# Swapping side chains on a minibinder for a bacterial cupin

The surface this binder covered ran from a patch of strands, across a loop bearing asparagine and arginine, to a glycine- and proline-rich loop and its neighboring helix. It belonged to a bacterial Cupin type-2 domain-containing protein. Every structure and binding outcome here was predicted by computer, not measured.

Our target: MFPFFKEQITIGSLQLNFLVDGQDTDGSLVMFEMLVPSNARVPAPHFHVDVDETLYVLEGTLTMLHGADTRLLNPGDKLFIKRGLVHGFTNNHPQTARVLCALSPATIGPTYFRELAEVINAGGPPDMQRVLAIMKQHGLEPVKAS

Our 74-residue starting minibinder: MTIEEKFEKSAKVVKKLFNISEEEKKKKYDKVMEIVKTSGSKEEYLKKINELMWEAQDNGSLWAFLQLLYLVLD

Here is the predicted structure of the unmutated complex.
């Protein structure tokens, strides 16, 4: 019997269930299921320097920022987020959203999410300077006013 | 650019992600600006904004709103 997930990482109320990572794909792909509860804390809008992302909604509804656009993704909807494009997400609906996520190449993977989880799950006010440093180390840049 | 102008520019990009009332937005914005005005350093007001974010930990939209303010002020 094959296990359902290679690794499970919890970040606050978000659950990430990894299916494959860079070790499996020789660095080409990370794929995970993300569970987003209603009104969950989510990352600030950001872009990836060198990593493309694809989302496919399995259950619930996810509100996406995609560049200048805002979109609702319902079950069966997909969204491609090319590197350099500002994006973000939230769940404004009562049902938990279940979303299949792929990152390519695998330079943003479980290591990034484990490091983020350590900071977010520490049990007090977030160490935002540490969060920003982790993002930068892994090629994620938040939207800032300039 | 003023802090207000920087915030409005960033908020225009992400405004539809915030699912909180205009009354609550104004209340939290005014609270953050009061913190900035009464703090003696950037380190001090960023710490206090972090504390407001923690108070909002169960409200993802308010969390996101306060996080945007943190980033504008950082």
């Amino acid at each position: 019997m094959f296990p359902f997930f290679k690794e499970q990482i919890t970040i606050g109320s978000l659950q990430l269930n990894f299916l494959v990572d860079g070790q499996d794909t020789d660095g080409s792909l990370v794929m995970f299921e993300m569970l987003v509860p209603s009104n969950a804390r989510v990352p600030a809008p950001h872009f990836h320097v060198d990593v493309d992302e694809t989302l496919y909604v399995l259950e619930g509804t996810l509100t996406m920022l995609h560049g200048a656009d805002t979109r609702l993704l319902n079950p069966g909807d997909k969204l491609f987020i090319k590197r350099g494009l500002v994006h973000g997400f939230t769940n404004n609906h009562p049902q938990t959203a279940r979303v299949l996520c792929a990152l390519s190449p695998a330079t943003i993977g479980p290591t990034y999410f484990r490091e983020l989880a350590e900071v977010i799950n520490a049990g007090g006010p977030p160490d935002m300077q540490r969060v920003l440093a982790i993002m930068k180390q892994h090629g994620l840049e938040p939207v800032k006013a300039s | 650019m003023t802090i207000e102008e920087k915030f409005e520019k960033s908020a225009k990009v992400v405004k539809k992600l915030f699912n909180i009332s205009e009354e609550e937005k104004k209340k939290k914005y005014d609270k953050v600006m009061e913190i900035v005005k009464t703090s003696g350093s950037k380190e001090e007001y960023l710490k206090k904004i972090n504390e407001l974010m923690w108070e909002a930990q169960d409200n993802g939209s308010l969390w996101a709103f306060l996080q945007l303010l943190y980033l504008v002020l950082d």

Each step altered the template, meaning the best design so far. Residues are the binder's unless I assign them to the target.

## Step 1: Met1→Arg and Gly60→Leu

Met1 had no lasting contact, while Gly60, opening helix 4, hydrogen-bonded backbone to backbone with target Asn39. Judged against the template, the pair conferred greatly diminished predicted binding. No reliable placement emerged; perhaps leucine crowded that close backbone approach.

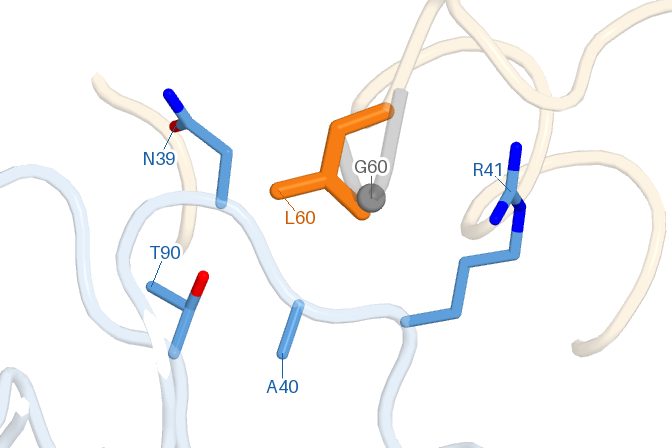
Gly60→Leu near target Asn39 and Arg41, with the old side chain gray, the new orange and target residues blue. The close-ups each come from a single predicted structure, whose polar contacts are dashed; a bond that most other predictions lack is treated as absent in the text.

## Step 2: Ser10→Ala and Gln67→Met

Ser10, in helix 1, grazed target Lys144 and Ala145; Gln67, in helix 4, rested against target Ala44 and Met128. Should the binder carry both swaps, the prediction ran, affinity would fall sharply. Ala10 made no stable contact. Methionine added target Pro43, but Tyr70 and Asp74 lost their hydrogen bonds to target Gln129, possibly outweighing the extra packing.

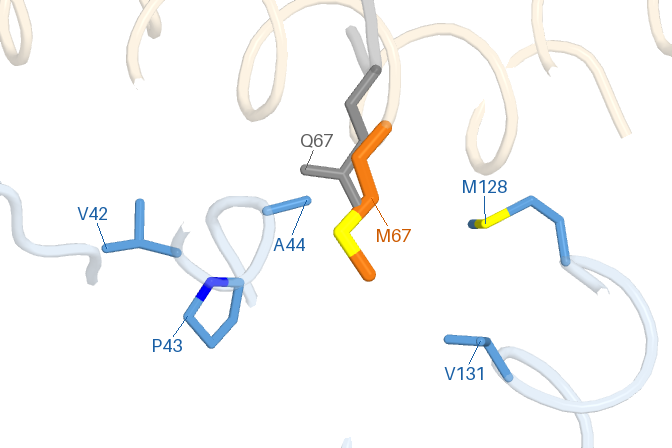
Gln67→Met beside target Pro43, Ala44 and Met128.

## Step 3: Trp54→Gln and Ser61→Thr

Trp54, in helix 3, lay across target Gly123, Gly124 and Pro125, and Ser61's backbone, in helix 4, bonded to target Asn39. My guess from the modelling was that these swaps weakened binding greatly. The binder's position became uncertain. Glutamine may have been a poor substitute for a broad ring, though threonine could share the blame.

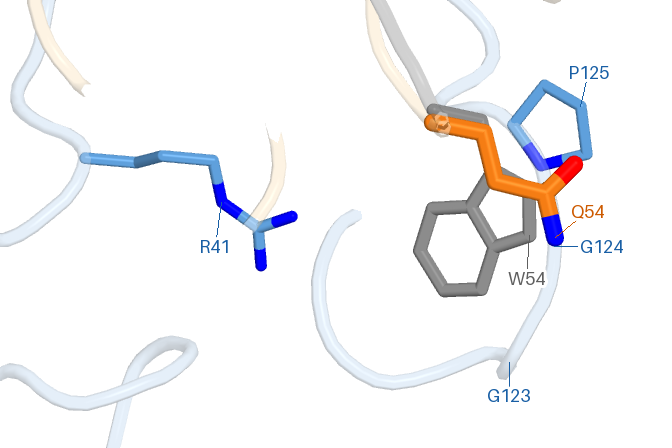
Trp54→Gln with target Gly123, Gly124 and Pro125.

## Step 4: Asn50→Phe and Tyr70→Ala

Asn50, in helix 3, hydrogen-bonded to target Pro126's backbone. Tyr70, in helix 4, leaned on target Met128 and bonded to target Gln129. My read on the prediction: probably a large loss in affinity. No dependable complex appeared, plausibly because neither new side chain could form those bonds.

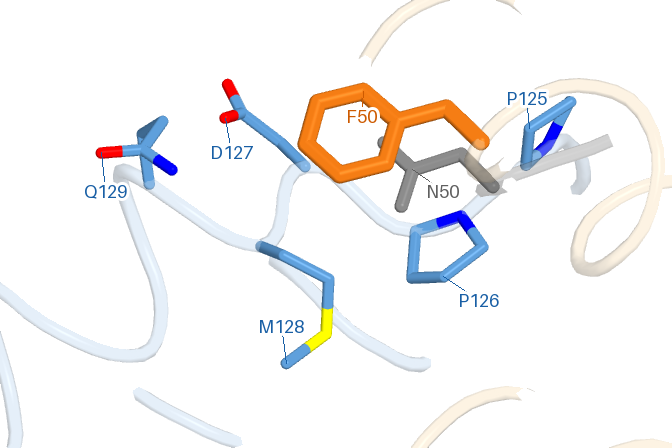
Asn50→Phe, overlaid on the earlier pose, near target Pro126 and Met128.

## Step 5: Leu46→Phe and Gln57→Asn

Leu46, in helix 3, brushed target Gln129; loop residue Gln57 held target Arg41 through packing and a backbone hydrogen bond. On a quick pass, the pair seemed to hurt predicted binding badly. Neither replacement kept a contact, the binder shifted, and the bonds from Tyr70 and Asp74 to target Gln129 vanished. Asparagine was perhaps too short.

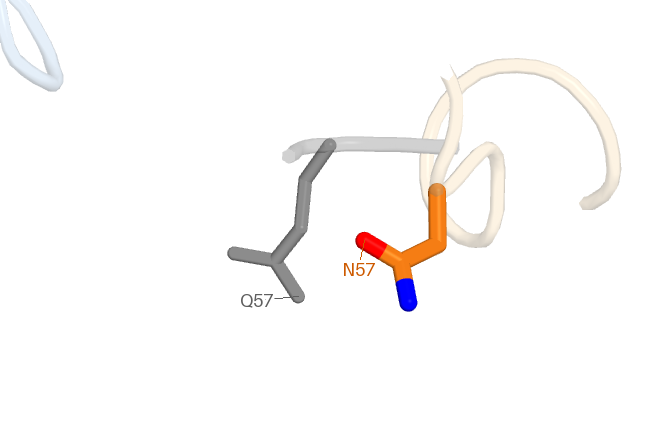
Gln57→Asn, with the old binder overlaid on the new pose.

## Step 6: Leu46→Lys and Asn59→Asp

Leu46 skimmed target Gln129, and loop residue Asn59 hydrogen-bonded to target Asn39. Against the template, these swaps conferred diminished computed binding. Both newcomers only grazed those partners, and Gln67 left target Met128. That loosening may have mattered, but I couldn't assign it to either swap.

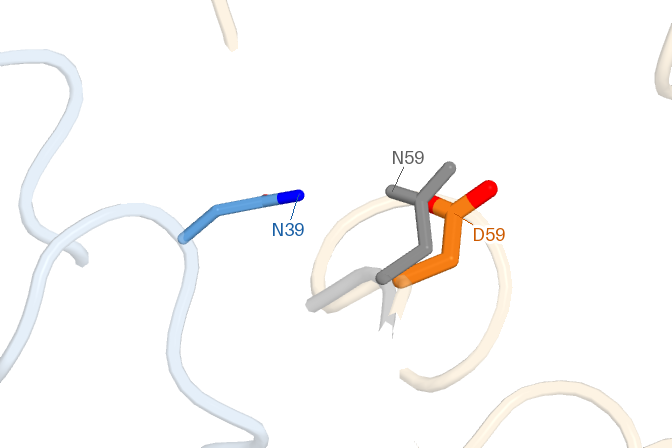
Asn59→Asp beside target Asn39.

## Step 7: Glu34→Lys and Gln67→Met

Glu34, in helix 2, had no regular target partner; Gln67 met target Ala44 and Met128. With both swaps, affinity was expected to fall steeply. Lys34 stayed unengaged and methionine kept the packing, but Tyr70 again lost its bond to target Gln129. This suggested a preference for polar glutamine, although methionine was never tried alone.

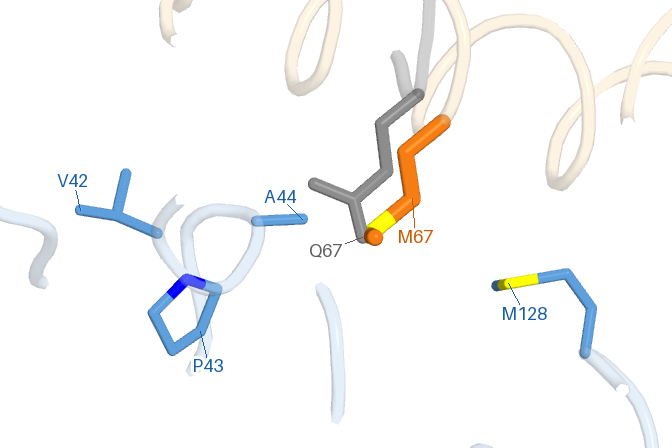
Gln67→Met among target Val42, Ala44 and Met128.

## Step 8: Leu17→Glu and Asp58→Arg

Leu17, in helix 1, nestled against the target's strands at Thr63, Leu65, Gly88 and Thr90. Loop residue Asp58 brushed target Asn39. My guess, given the prediction, was that the pair weakened binding severely. The binder found no convincing position, and burying a charge against those strands was a likely cost.

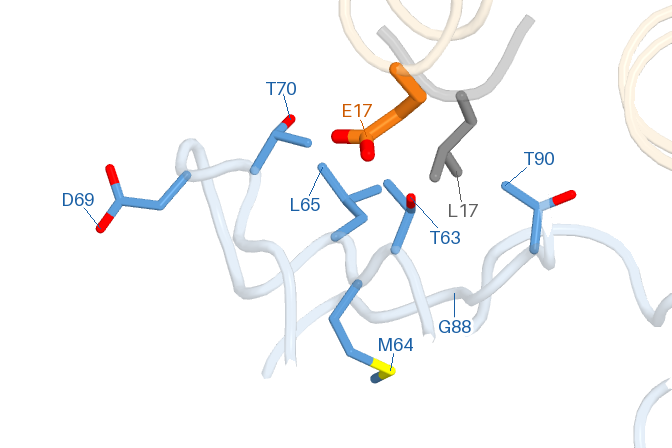
Leu17→Glu, overlaid on the earlier pose, against target Thr63, Leu65 and Thr90.

## Step 9: Ser61→His and Trp63→Ile

In helix 4, Ser61's backbone bonded to target Asn39, while Trp63 spanned target Arg41 and Pro126. My read here: probably a major loss in modelled affinity. The docking was unresolved. Isoleucine lacked a flat ring to lay against arginine, and histidine may have crowded the target loop.

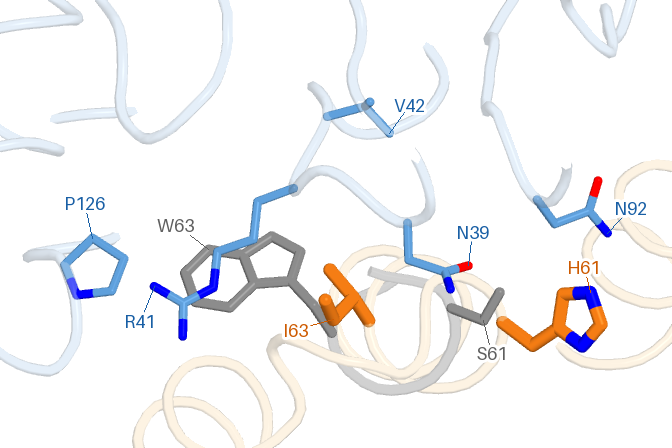
Trp63→Ile and Ser61→His near target Asn39, Arg41 and Pro126.

## Step 10: Phe18→His and Trp63→Tyr

Phe18, in a loop, had no persistent contact; Trp63 lay against target Arg41 and Pro126. At a glance, the pair seemed to help predicted binding, and it became the template. Tyrosine kept a ring on target Arg41, His18 met target Thr90, and Lys16 and Leu17 gained hydrogen bonds to target Ala68 and Asn92, respectively. Better seating near the strands might explain it, though neither swap was isolated.

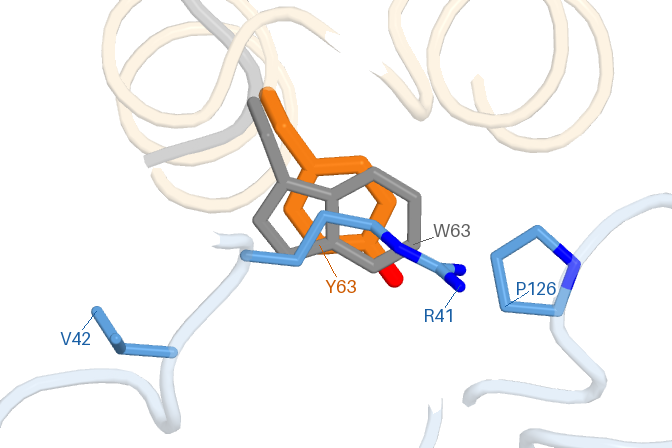
Trp63→Tyr with target Arg41, Val42 and Pro126.

## Step 11: Leu46→Ile and Tyr63→Leu

Leu46 just reached target Gln129, and Tyr63 rested on target Arg41. Judged against the new template, these swaps conferred far poorer predicted binding. No trustworthy arrangement emerged. As in step 9, I suspected the missing aromatic ring.

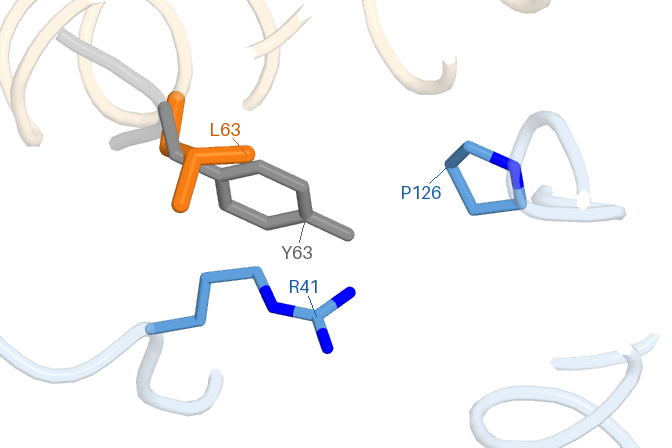
Tyr63→Leu, overlaid on the earlier pose, near target Arg41 and Pro126.

## Step 12: Asn59→Ile and Gln67→Ile

Asn59 bonded to target Asn39, and Gln67 contacted target Ala44 and Met128. Were the binder to carry both isoleucines, its computed affinity would plunge. Its placement was unreliable, perhaps because branched, greasy side chains had replaced amides facing polar loop atoms.

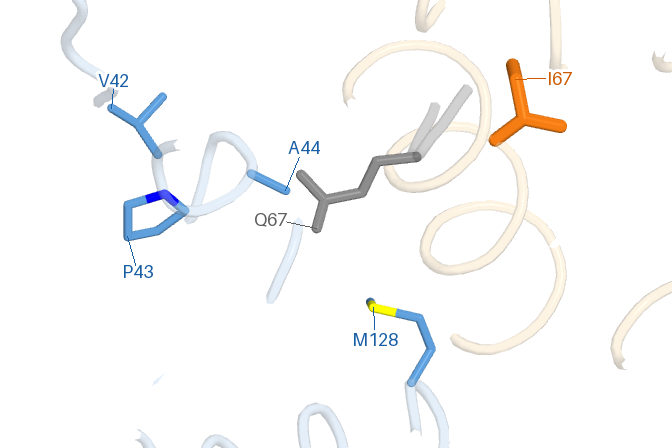
Gln67→Ile, overlaid on the earlier pose, beside target Ala44 and Met128.

## Step 13: Trp54→Ser and Gln57→Glu

Trp54 covered target Gly123 through Pro125, and Gln57 held target Arg41. My guess from the computation was that the pair weakened binding considerably. Serine lost target Gly123, glutamate only grazed target Arg41 despite its opposite charge, and Asn59's bond to target Asn39 disappeared. New hydrogen bonds from Gln67 apparently couldn't compensate.

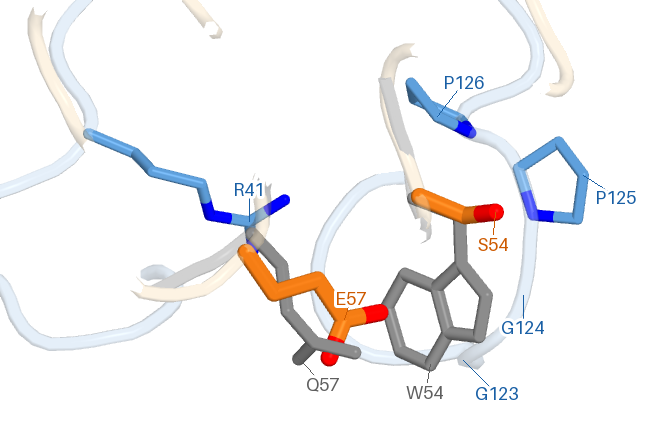
Trp54→Ser and Gln57→Glu with target Arg41, Gly123 and Pro125.

## Step 14: Asn50→Glu and Ala64→Gly

Asn50 touched target Pro126 and Met128, bonding to the proline's backbone; Ala64, in helix 4, had no stable contact. My read on these: probably a gain in predicted affinity, and both entered the template. Glutamate kept the packing and bonded to target Met128's backbone, despite the like charge of nearby target Asp127.

Gly64 stayed unengaged, but Gln67 bonded to target Val42's backbone, Leu68 reached target Pro45, and Asn19's backbone bonded to target Asn92. Either glutamate's reach or glycine's smallness might have improved the fit.

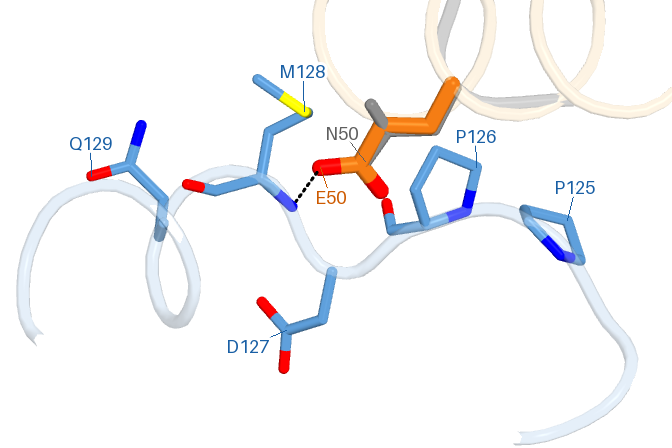
Asn50→Glu beside target Pro126, Asp127 and Met128.

## Step 15: Asp58→Asn and Asn59→Asp

Asp58 skimmed target Asn39, while Asn59 hydrogen-bonded to it. On a quick pass, the exchange seemed about neutral for predicted binding, so the template stayed. The replacements kept both contacts, suggesting that the charge could move one place and that aspartate alone needn't explain step 6.

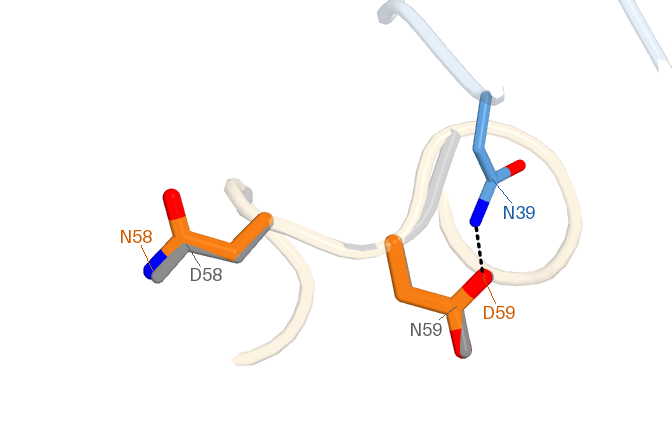
Asn59→Asp and Asp58→Asn near target Asn39.

## Step 16: Lys16→Ile and Asn19→Glu

Lys16, in helix 1, touched target Leu65 and hydrogen-bonded to target Ala68 and Thr70. Loop residue Asn19 bonded through its backbone to target Asn92. Against the template, the pair conferred much weaker modelled binding. No credible complex formed; possibly isoleucine lacked lysine's reach and hydrogen-bonding tip, though glutamate might also have contributed.

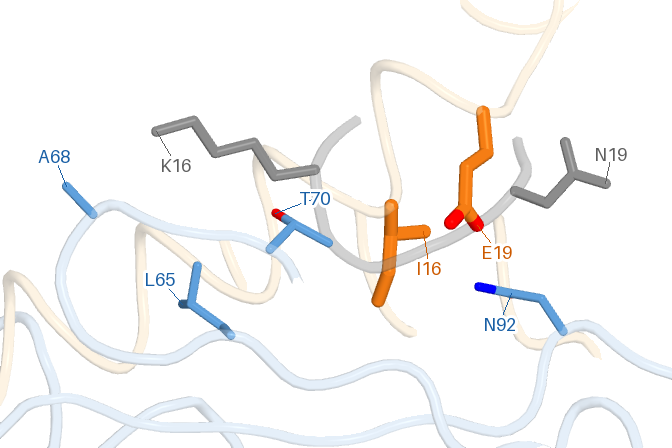
Lys16→Ile and Asn19→Glu, overlaid on the earlier pose, near target Ala68, Thr70 and Asn92.

## What the predictions favored

The best design carried Phe18→His, Asn50→Glu, Trp63→Tyr and Ala64→Gly. Its predicted binding was far better than the start's, with a confidently modelled interface.

Its sequence: MTIEEKFEKSAKVVKKLHNISEEEKKKKYDKVMEIVKTSGSKEEYLKKIEELMWEAQDNGSLYGFLQLLYLVLD

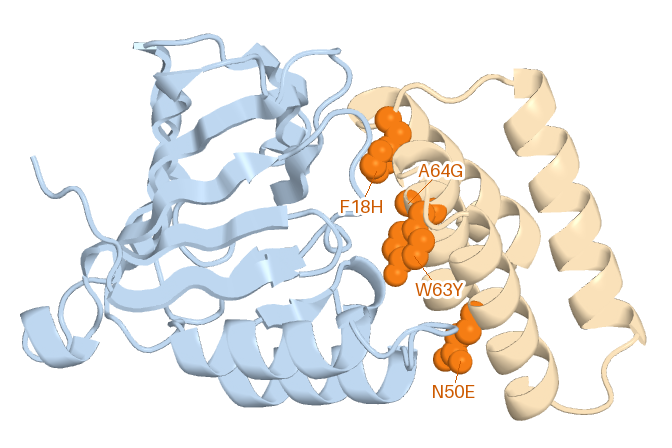
The final complex, with the target pale blue, the binder pale orange and side chains changed from the start as orange spheres.

Because swaps came in pairs, these lessons remained inferences. Around the target's strands, the predictions favored a long hydrogen-bond donor at binder position 16, hydrophobic Leu17, and His18. Along the target's Asn39–Pro45 loop, they favored Gln57, a small polar residue at 59, compact Gly60, Ser61 and Gly64, an aromatic ring at 63, and polar Gln67. Over the target's Gly123–Gln129 stretch, they favored Trp54's broad face and hydrogen bonds from Glu50, Tyr70 and Asp74.

They argued against charge at 17, bulk at 60 or 61, shortening or charging Gln57, greasy replacements at 16, 59 or 67, and removing the rings at 54, 63 or 70.